Substitutions in a minibinder against a bacterial PBP family phospholipid-binding protein

The starting design is a 64-residue helical minibinder that lays its second and third helices against surface loops of the target, a bacterial PBP family phospholipid-binding protein. All structures and binding outcomes here are computed predictions, with no experiment behind them.

Target sequence: MQVTTSAINHGYFADKYGKRGEQFSPNGMPTYSIPFEILNPPENTQSFAVVLEDKDAITASGFVWTHWLIANLQRTSVKENESQQATDYVQGANSWASVLGKFDLKEASAYGGMAPPNCEHRYELIVYALDCKLELATGFRFNDLHFAMQGHILAQASVMGKYDV

Starting binder sequence: SLLSLFLSDEEQKELRQAAVAIRQEMRQAIEELAPYMSPEEREEAERAKRSVKEFLFSEILQGF

On binder helix 2, Asp9 forms a salt bridge with target Lys102, while Lys13, Arg16 and Gln17 gather around target Asn27. Binder Arg23 and Arg27, together with Lys49, Lys53 and Phe57 on helix 3, cover the target loop from Lys19 to Phe24. In the binder's tail, the Gln62 backbone hydrogen-bonds to target Trp96, and the terminal Phe64 occupies a pocket. Each step is compared with the parent sequence, the best design up to that point.

Step 1. In the E25G variant, predicted recognition of the target is intact. Neither glutamate nor glycine makes a lasting target contact from this helix 2 position, so the interface has little to lose. The parent sequence stays.

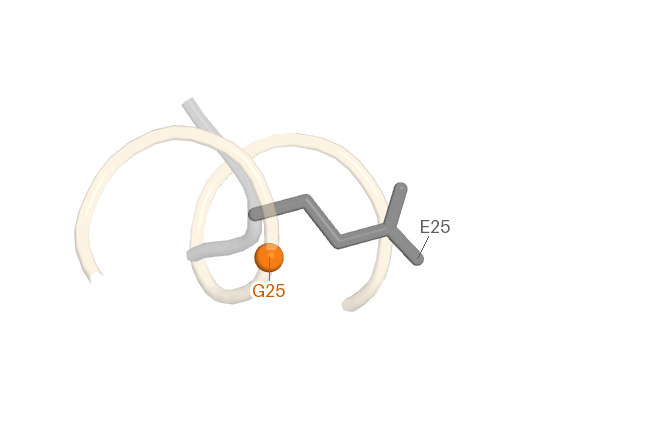
Close-up of E25G, with the old side chain in gray and the new in orange; target residues, blue in close-ups, are too distant to be drawn. Dashes in these pictures mark polar contacts in a single prediction; some don't hold up in repeat predictions, and the text doesn't count them.

Step 2. With F57Y in place, the binder is predicted to match the parent sequence. On helix 3, binder Phe57 lies against target Lys19, Phe24, Pro30 and Ala115. Tyrosine gives up Pro30 but hydrogen-bonds to the target Gly28 backbone, while binder Lys53 loses its bond to the target Arg20 backbone. Gains and losses may cancel, and the substitution is not kept.

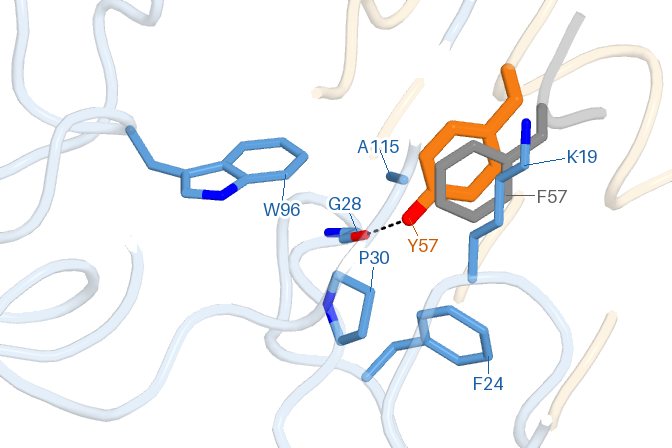
F57Y with target Lys19, Phe24, Gly28, Pro30, Trp96 and Ala115.

Step 3. R47K in binder helix 3 leaves predicted binding as is. The positive charge is conserved, and neither side chain engages the target steadily. The parent sequence is unchanged.

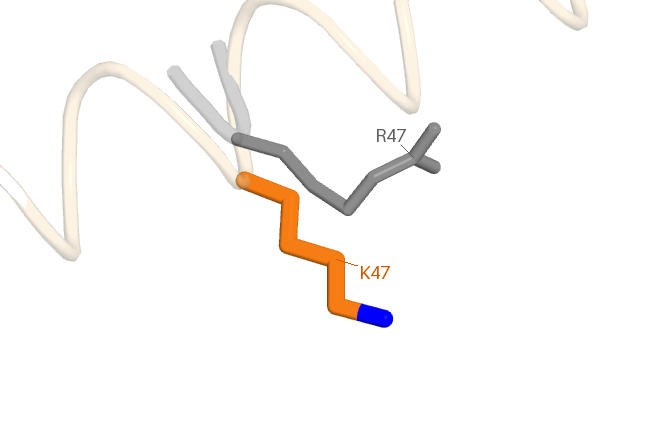
R47K, with no target residue near enough to draw.

Step 4. In the F57W variant, modelled recognition is about the same. The larger ring trades target Phe24 for Trp96, and binder Leu61 meets target Phe103. Binder Arg23 leaves target Gly21 and Phe24 and replaces binder Lys53 in a salt bridge to target Glu22, whose backbone now also bonds to binder Arg27. This reshuffling brings no net benefit and is not kept.

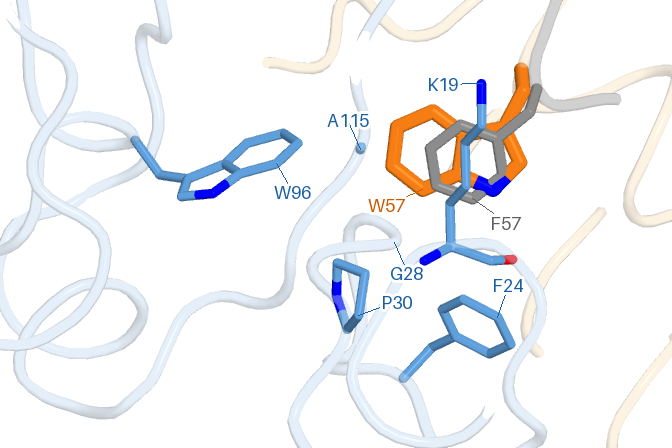
F57W with target Lys19, Phe24, Gly28, Pro30, Trp96 and Ala115.

Step 5. With K13H/K53H in place, the binder is expected to perform like the parent sequence, which stays. Binder His13 remains against target Asn27 and adds a hydrogen bond to it. Binder His53, shorter than lysine and mostly neutral, loses the salt bridge to target Glu22 and the bonds to the target Arg20 and Gly21 backbones. One change may offset the other.

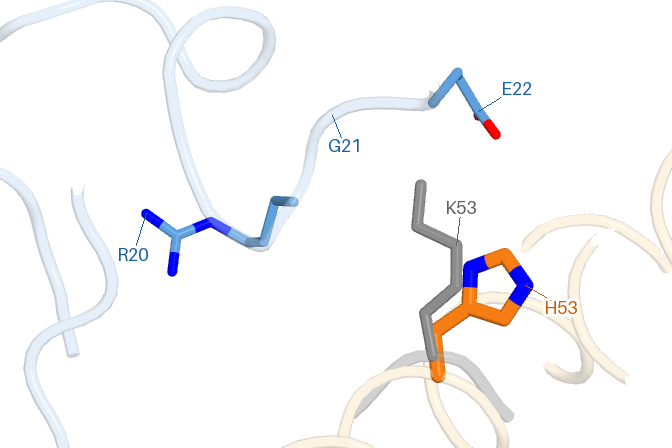
K53H with target Arg20, Gly21 and Glu22.

Step 6. R16K/F57Q, spanning binder helices 2 and 3, strengthens predicted binding. Binder Lys16 rests on target Asn27 as arginine did, and Gln57 keeps only target Lys19 of the ring's former partners. Binder Lys13 gains a salt bridge to target Asp104, while binder Lys49 loses its bridge to target Glu22 and binder Lys53 its bond to target Arg20. The new charge pair may help, but neither substitution can be credited alone. Both are carried forward.

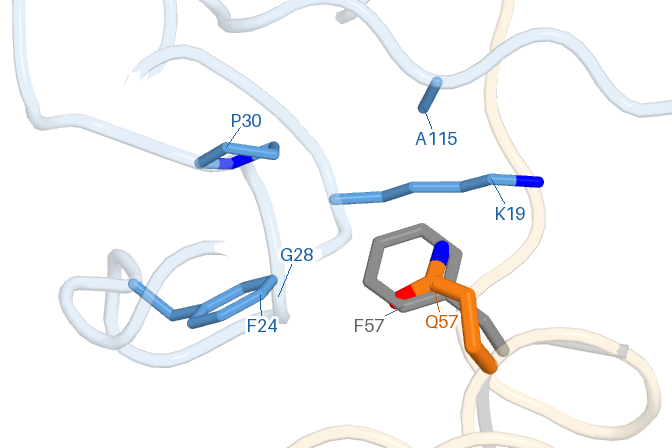
F57Q with target Lys19, Phe24, Gly28, Pro30 and Ala115.

Step 7. In the F64P variant, predicted recognition is far poorer. Binder Phe64 nestles among target Ala57, Ala60, Ser61, Trp65, Leu100 and Pro117, and its backbone hydrogen-bonds to target His67, Tyr123 and Ala115. With proline, the binder cannot be placed reliably. Its short, rigid ring and missing amide hydrogen probably spoil both the pocket fit and the backbone bonding. Phenylalanine stays.

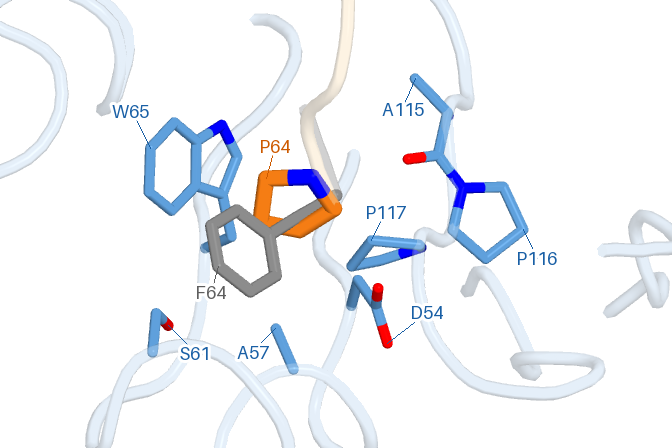
F64P with target Asp54, Ala57, Ser61, Trp65, Ala115, Pro116 and Pro117.

Step 8. With D9L in place, the binder is predicted to fall far below the parent sequence. Leucine cannot reproduce the salt bridge from binder Asp9 to target Lys102, and no dependable bound arrangement emerges. The charge pair may hold this end of helix 2 in position. Aspartate is retained.

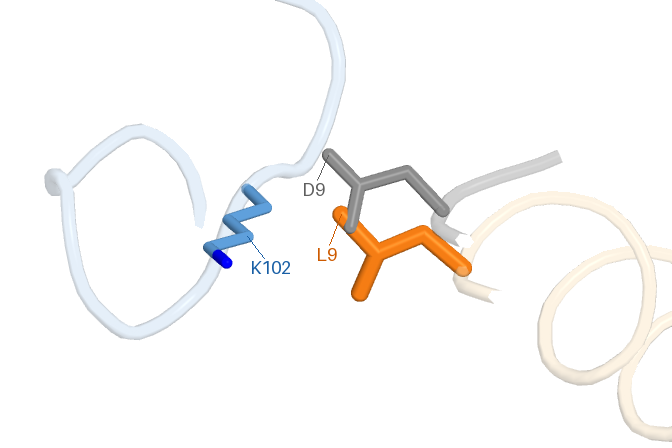
D9L with target Lys102.

Step 9. R23E/R27H/G63Q, in binder helix 2 and the tail, greatly weakens predicted binding. In the parent sequence, Arg23 bonds to the target Gly21 backbone and leans on target Phe24, Arg27 meets target Glu22, and Gly63 grazes target Trp96, Ala115 and Pro117. The variant's placement is uncertain. A more negative surface near Glu22 or crowding in the tail could be responsible, but the effects cannot be separated. None of the substitutions is kept.

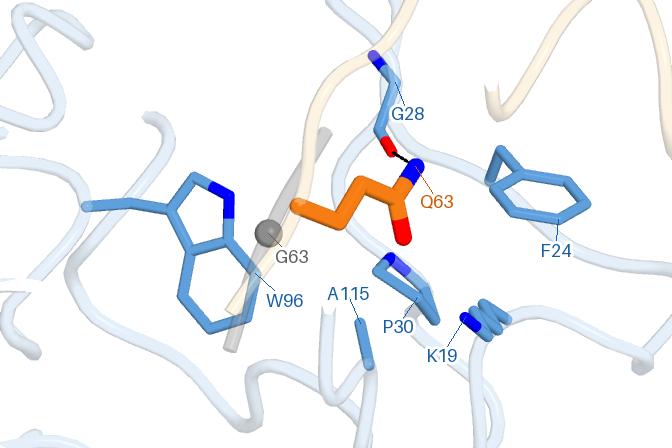
G63Q with target Lys19, Phe24, Gly28, Pro30, Trp96 and Ala115.

Step 10. In the K49Y variant, computed recognition is better. Binder Lys49, on helix 3, has no stable partner at this stage, whereas tyrosine lies against target Glu22 and hydrogen-bonds to it. A rigid ring tipped with a hydroxyl plausibly holds that glutamate better than a flexible lysine. Binder Arg27 eases off target Glu22, and binder Asp9 settles against target Lys102. This becomes the parent sequence.

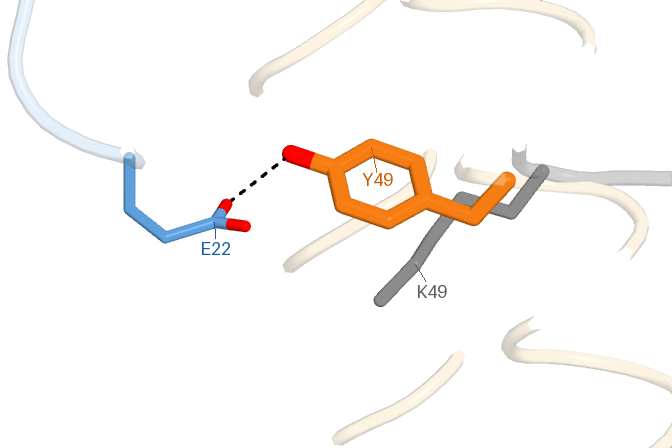
K49Y with target Glu22.

Step 11. With K16R in place, the binder is modelled as level with the parent sequence. Binder Lys16 now only brushes target Pro26, Asn27, Gly101 and Phe103. Arginine sits more firmly on Asn27, but packing is lost between binder Gln17 and that residue, and between binder Asp9 and target Lys102. The trade appears even, and lysine stays.

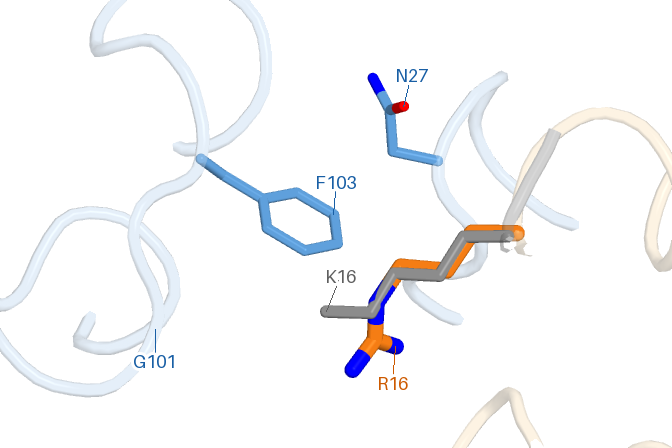
K16R with target Asn27, Gly101 and Phe103.

Step 12. S51A in binder helix 3 leaves expected binding unchanged. Alanine generally suits a helix, but neither residue has a steady target contact here. It is not carried forward.

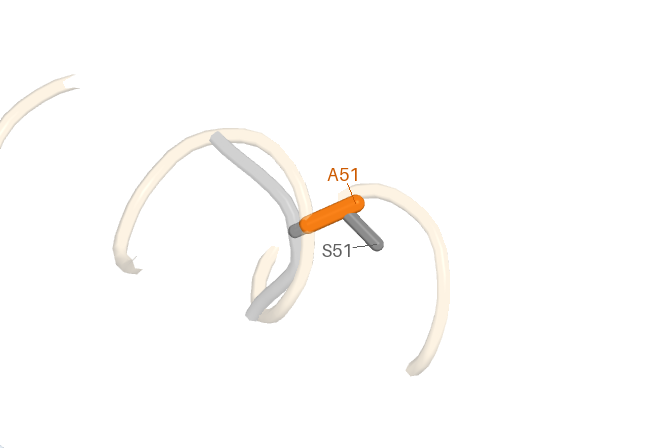
S51A, with no target residue near enough to draw.

Step 13. In the K16L/R27V variant, predicted recognition is much poorer. Both original helix 2 residues touch the target only lightly, binder Lys16 around target Asn27 and binder Arg27 at target Glu22, yet the variant has no trustworthy docked position. Such light contacts do not explain the drop, although losing two positive charges may matter. The pair is discarded.

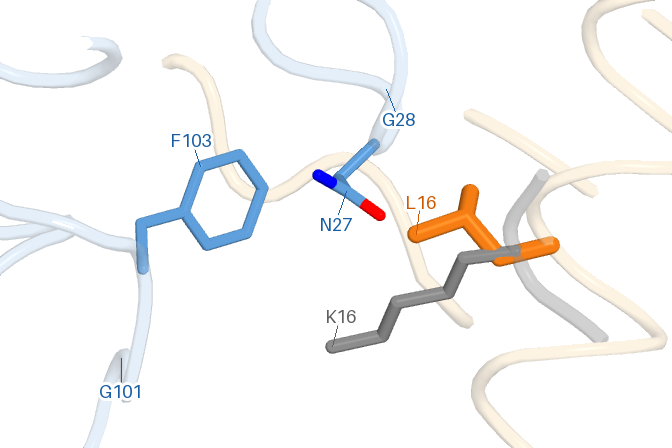
K16L, laid onto the earlier design's pose, with target Asn27, Gly28, Gly101 and Phe103.

Step 14. With Q17M in place, the binder is predicted to underperform the parent sequence by a wide margin. On helix 2, binder Gln17 both touches and hydrogen-bonds to target Asn27. Methionine preserves only the packing, which suggests that the polar amide matters in this background. Glutamine stays.

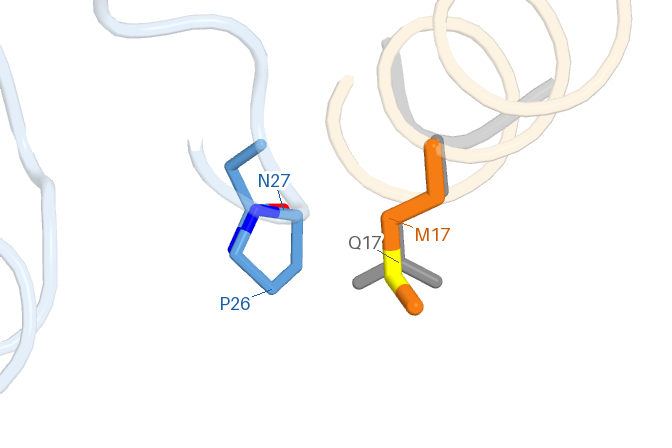
Q17M with target Pro26 and Asn27.

Step 15. Q57N/F64M, in binder helix 3 and the tail, leaves modelled binding about as is. Binder Asn57 stays against target Lys19 and adds a bond to its backbone. Binder Met64 retains most of the pocket contacts and the backbone bonds to target Ala115 and Tyr123, but loses target Leu100 and His67. A flexible hydrophobic side chain seems acceptable in the pocket, at least in this pairing. The parent sequence stands.

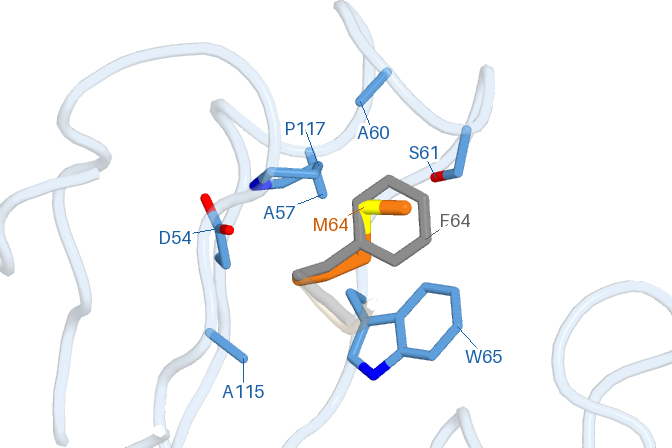
F64M with target Asp54, Ala57, Ala60, Ser61, Trp65, Ala115 and Pro117.

Step 16. In the Q17I variant, predicted recognition is poorer. Isoleucine loses the hydrogen bond to target Asn27 and merely skims that residue and target Pro26. As with methionine, the missing amide is a likely cause, though the contacts do not show why isoleucine costs less. It is not kept.

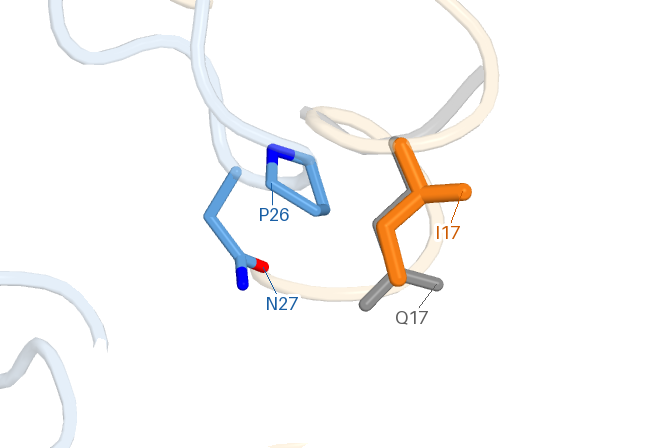
Q17I with target Pro26 and Asn27.

Step 17. With K13F in place, the binder is computed to match the parent sequence. Binder Lys13 touches target Asn27 and pairs with target Asp104. Phenylalanine forfeits the salt bridge but spreads across target Asn27, Lys102 and Phe103, so added packing may make up for the lost charge. Lysine is retained.

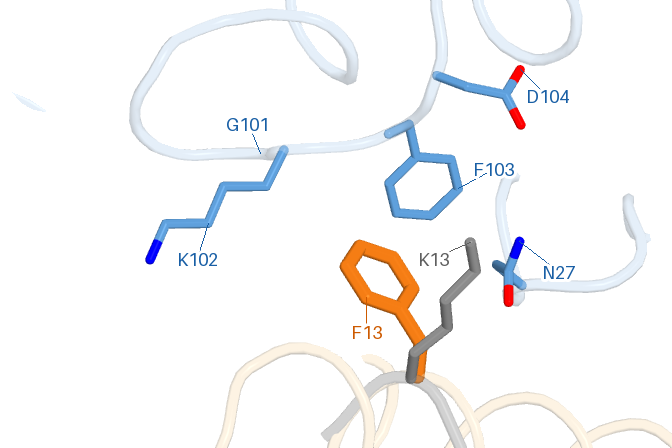
K13F with target Asn27, Gly101, Lys102, Phe103 and Asp104.

Step 18. R23I in binder helix 2 strengthens predicted binding. Isoleucine gives up the arginine's bond to the target Gly21 backbone and scarcely reaches target Phe24, and binder Asp9 loses its packing against target Lys102. However, binder Lys53 now bonds to the target Gly21 backbone, and binder Gln57 to that of target Lys19. Removing the long arginine may let helix 3 settle onto this loop. The substitution is carried forward.

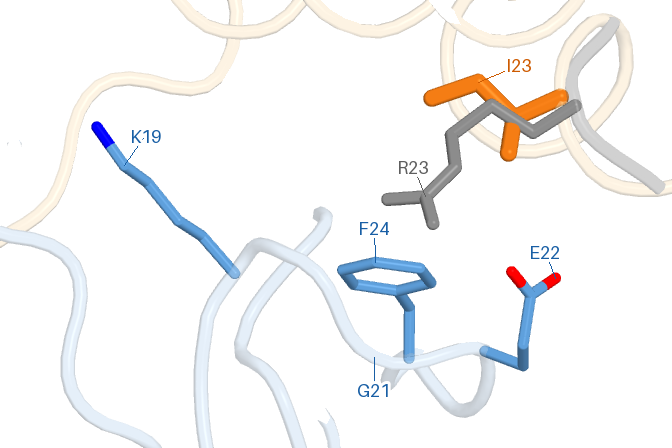
R23I with target Lys19, Gly21, Glu22 and Phe24.

Step 19. In the K16R/Y36E/R47K variant, modelled recognition is better. Where binder Lys16 simply rests on target Asn27, arginine also hydrogen-bonds to it and reaches target Phe103. Binder Val20 joins the packing on Asn27, while binder Gln17 loses its hydrogen bond there. Binder positions 36 and 47 have no steady target contact before or after. K16R and R47K are each neutral in earlier backgrounds, so the gain may reflect the new context, Y36E or the combination. All three are kept.

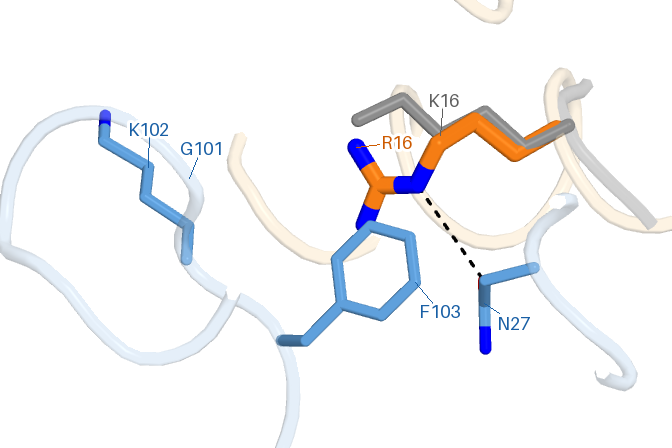
K16R with target Asn27, Gly101, Lys102 and Phe103.

The step 19 variant is the best design overall. It differs from the start by R23I/Y36E/R47K/K49Y/F57Q, position 16 having returned to arginine. Its predicted binding is far better than that of the starting design, and its interface is modelled with confidence.

Final binder sequence: SLLSLFLSDEEQKELRQAAVAIIQEMRQAIEELAPEMSPEEREEAEKAYRSVKEFLQSEILQGF

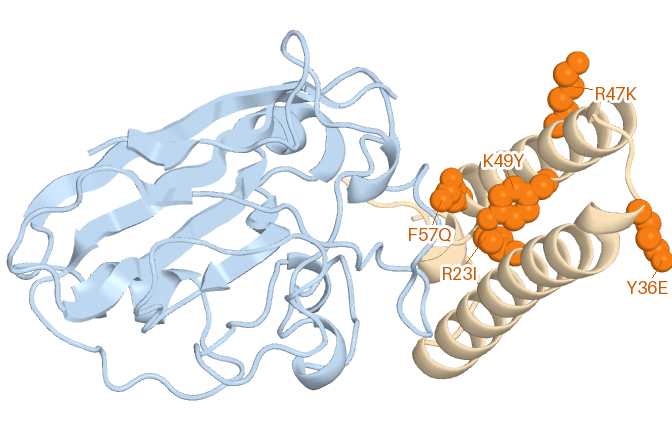
The whole final complex, with the target in pale blue, the binder in pale orange and the side chains that differ from the start as orange spheres.

For this target, the predictions favor a binder anchored at both ends of the interface. Binder position 64 calls for a sizeable hydrophobic side chain in the pocket by target Trp65, phenylalanine or possibly methionine, with a backbone free to hydrogen-bond. Binder position 9 favors an acid facing target Lys102.

Between these anchors, the predictions favor mostly polar partners for the target's loops. Binder Tyr49, Lys53 and Arg27 surround target Glu22, and binder Gln57 bonds to the target Lys19 backbone, with no aromatic ring needed there. Isoleucine is preferred to arginine at binder position 23. Target Asn27 appears to want a hydrogen-bonding partner, supplied by binder Gln17 or, in the final design, Arg16. Binder position 13 accepts either lysine paired with target Asp104 or a phenylalanine that adds packing.

The predictions argue against proline at binder position 64, leucine at 9 and hydrophobic replacements at 17. They also disfavor the combinations that strip positive charge from binder position 27 together with 16 or 23, although the individual contributions remain unresolved.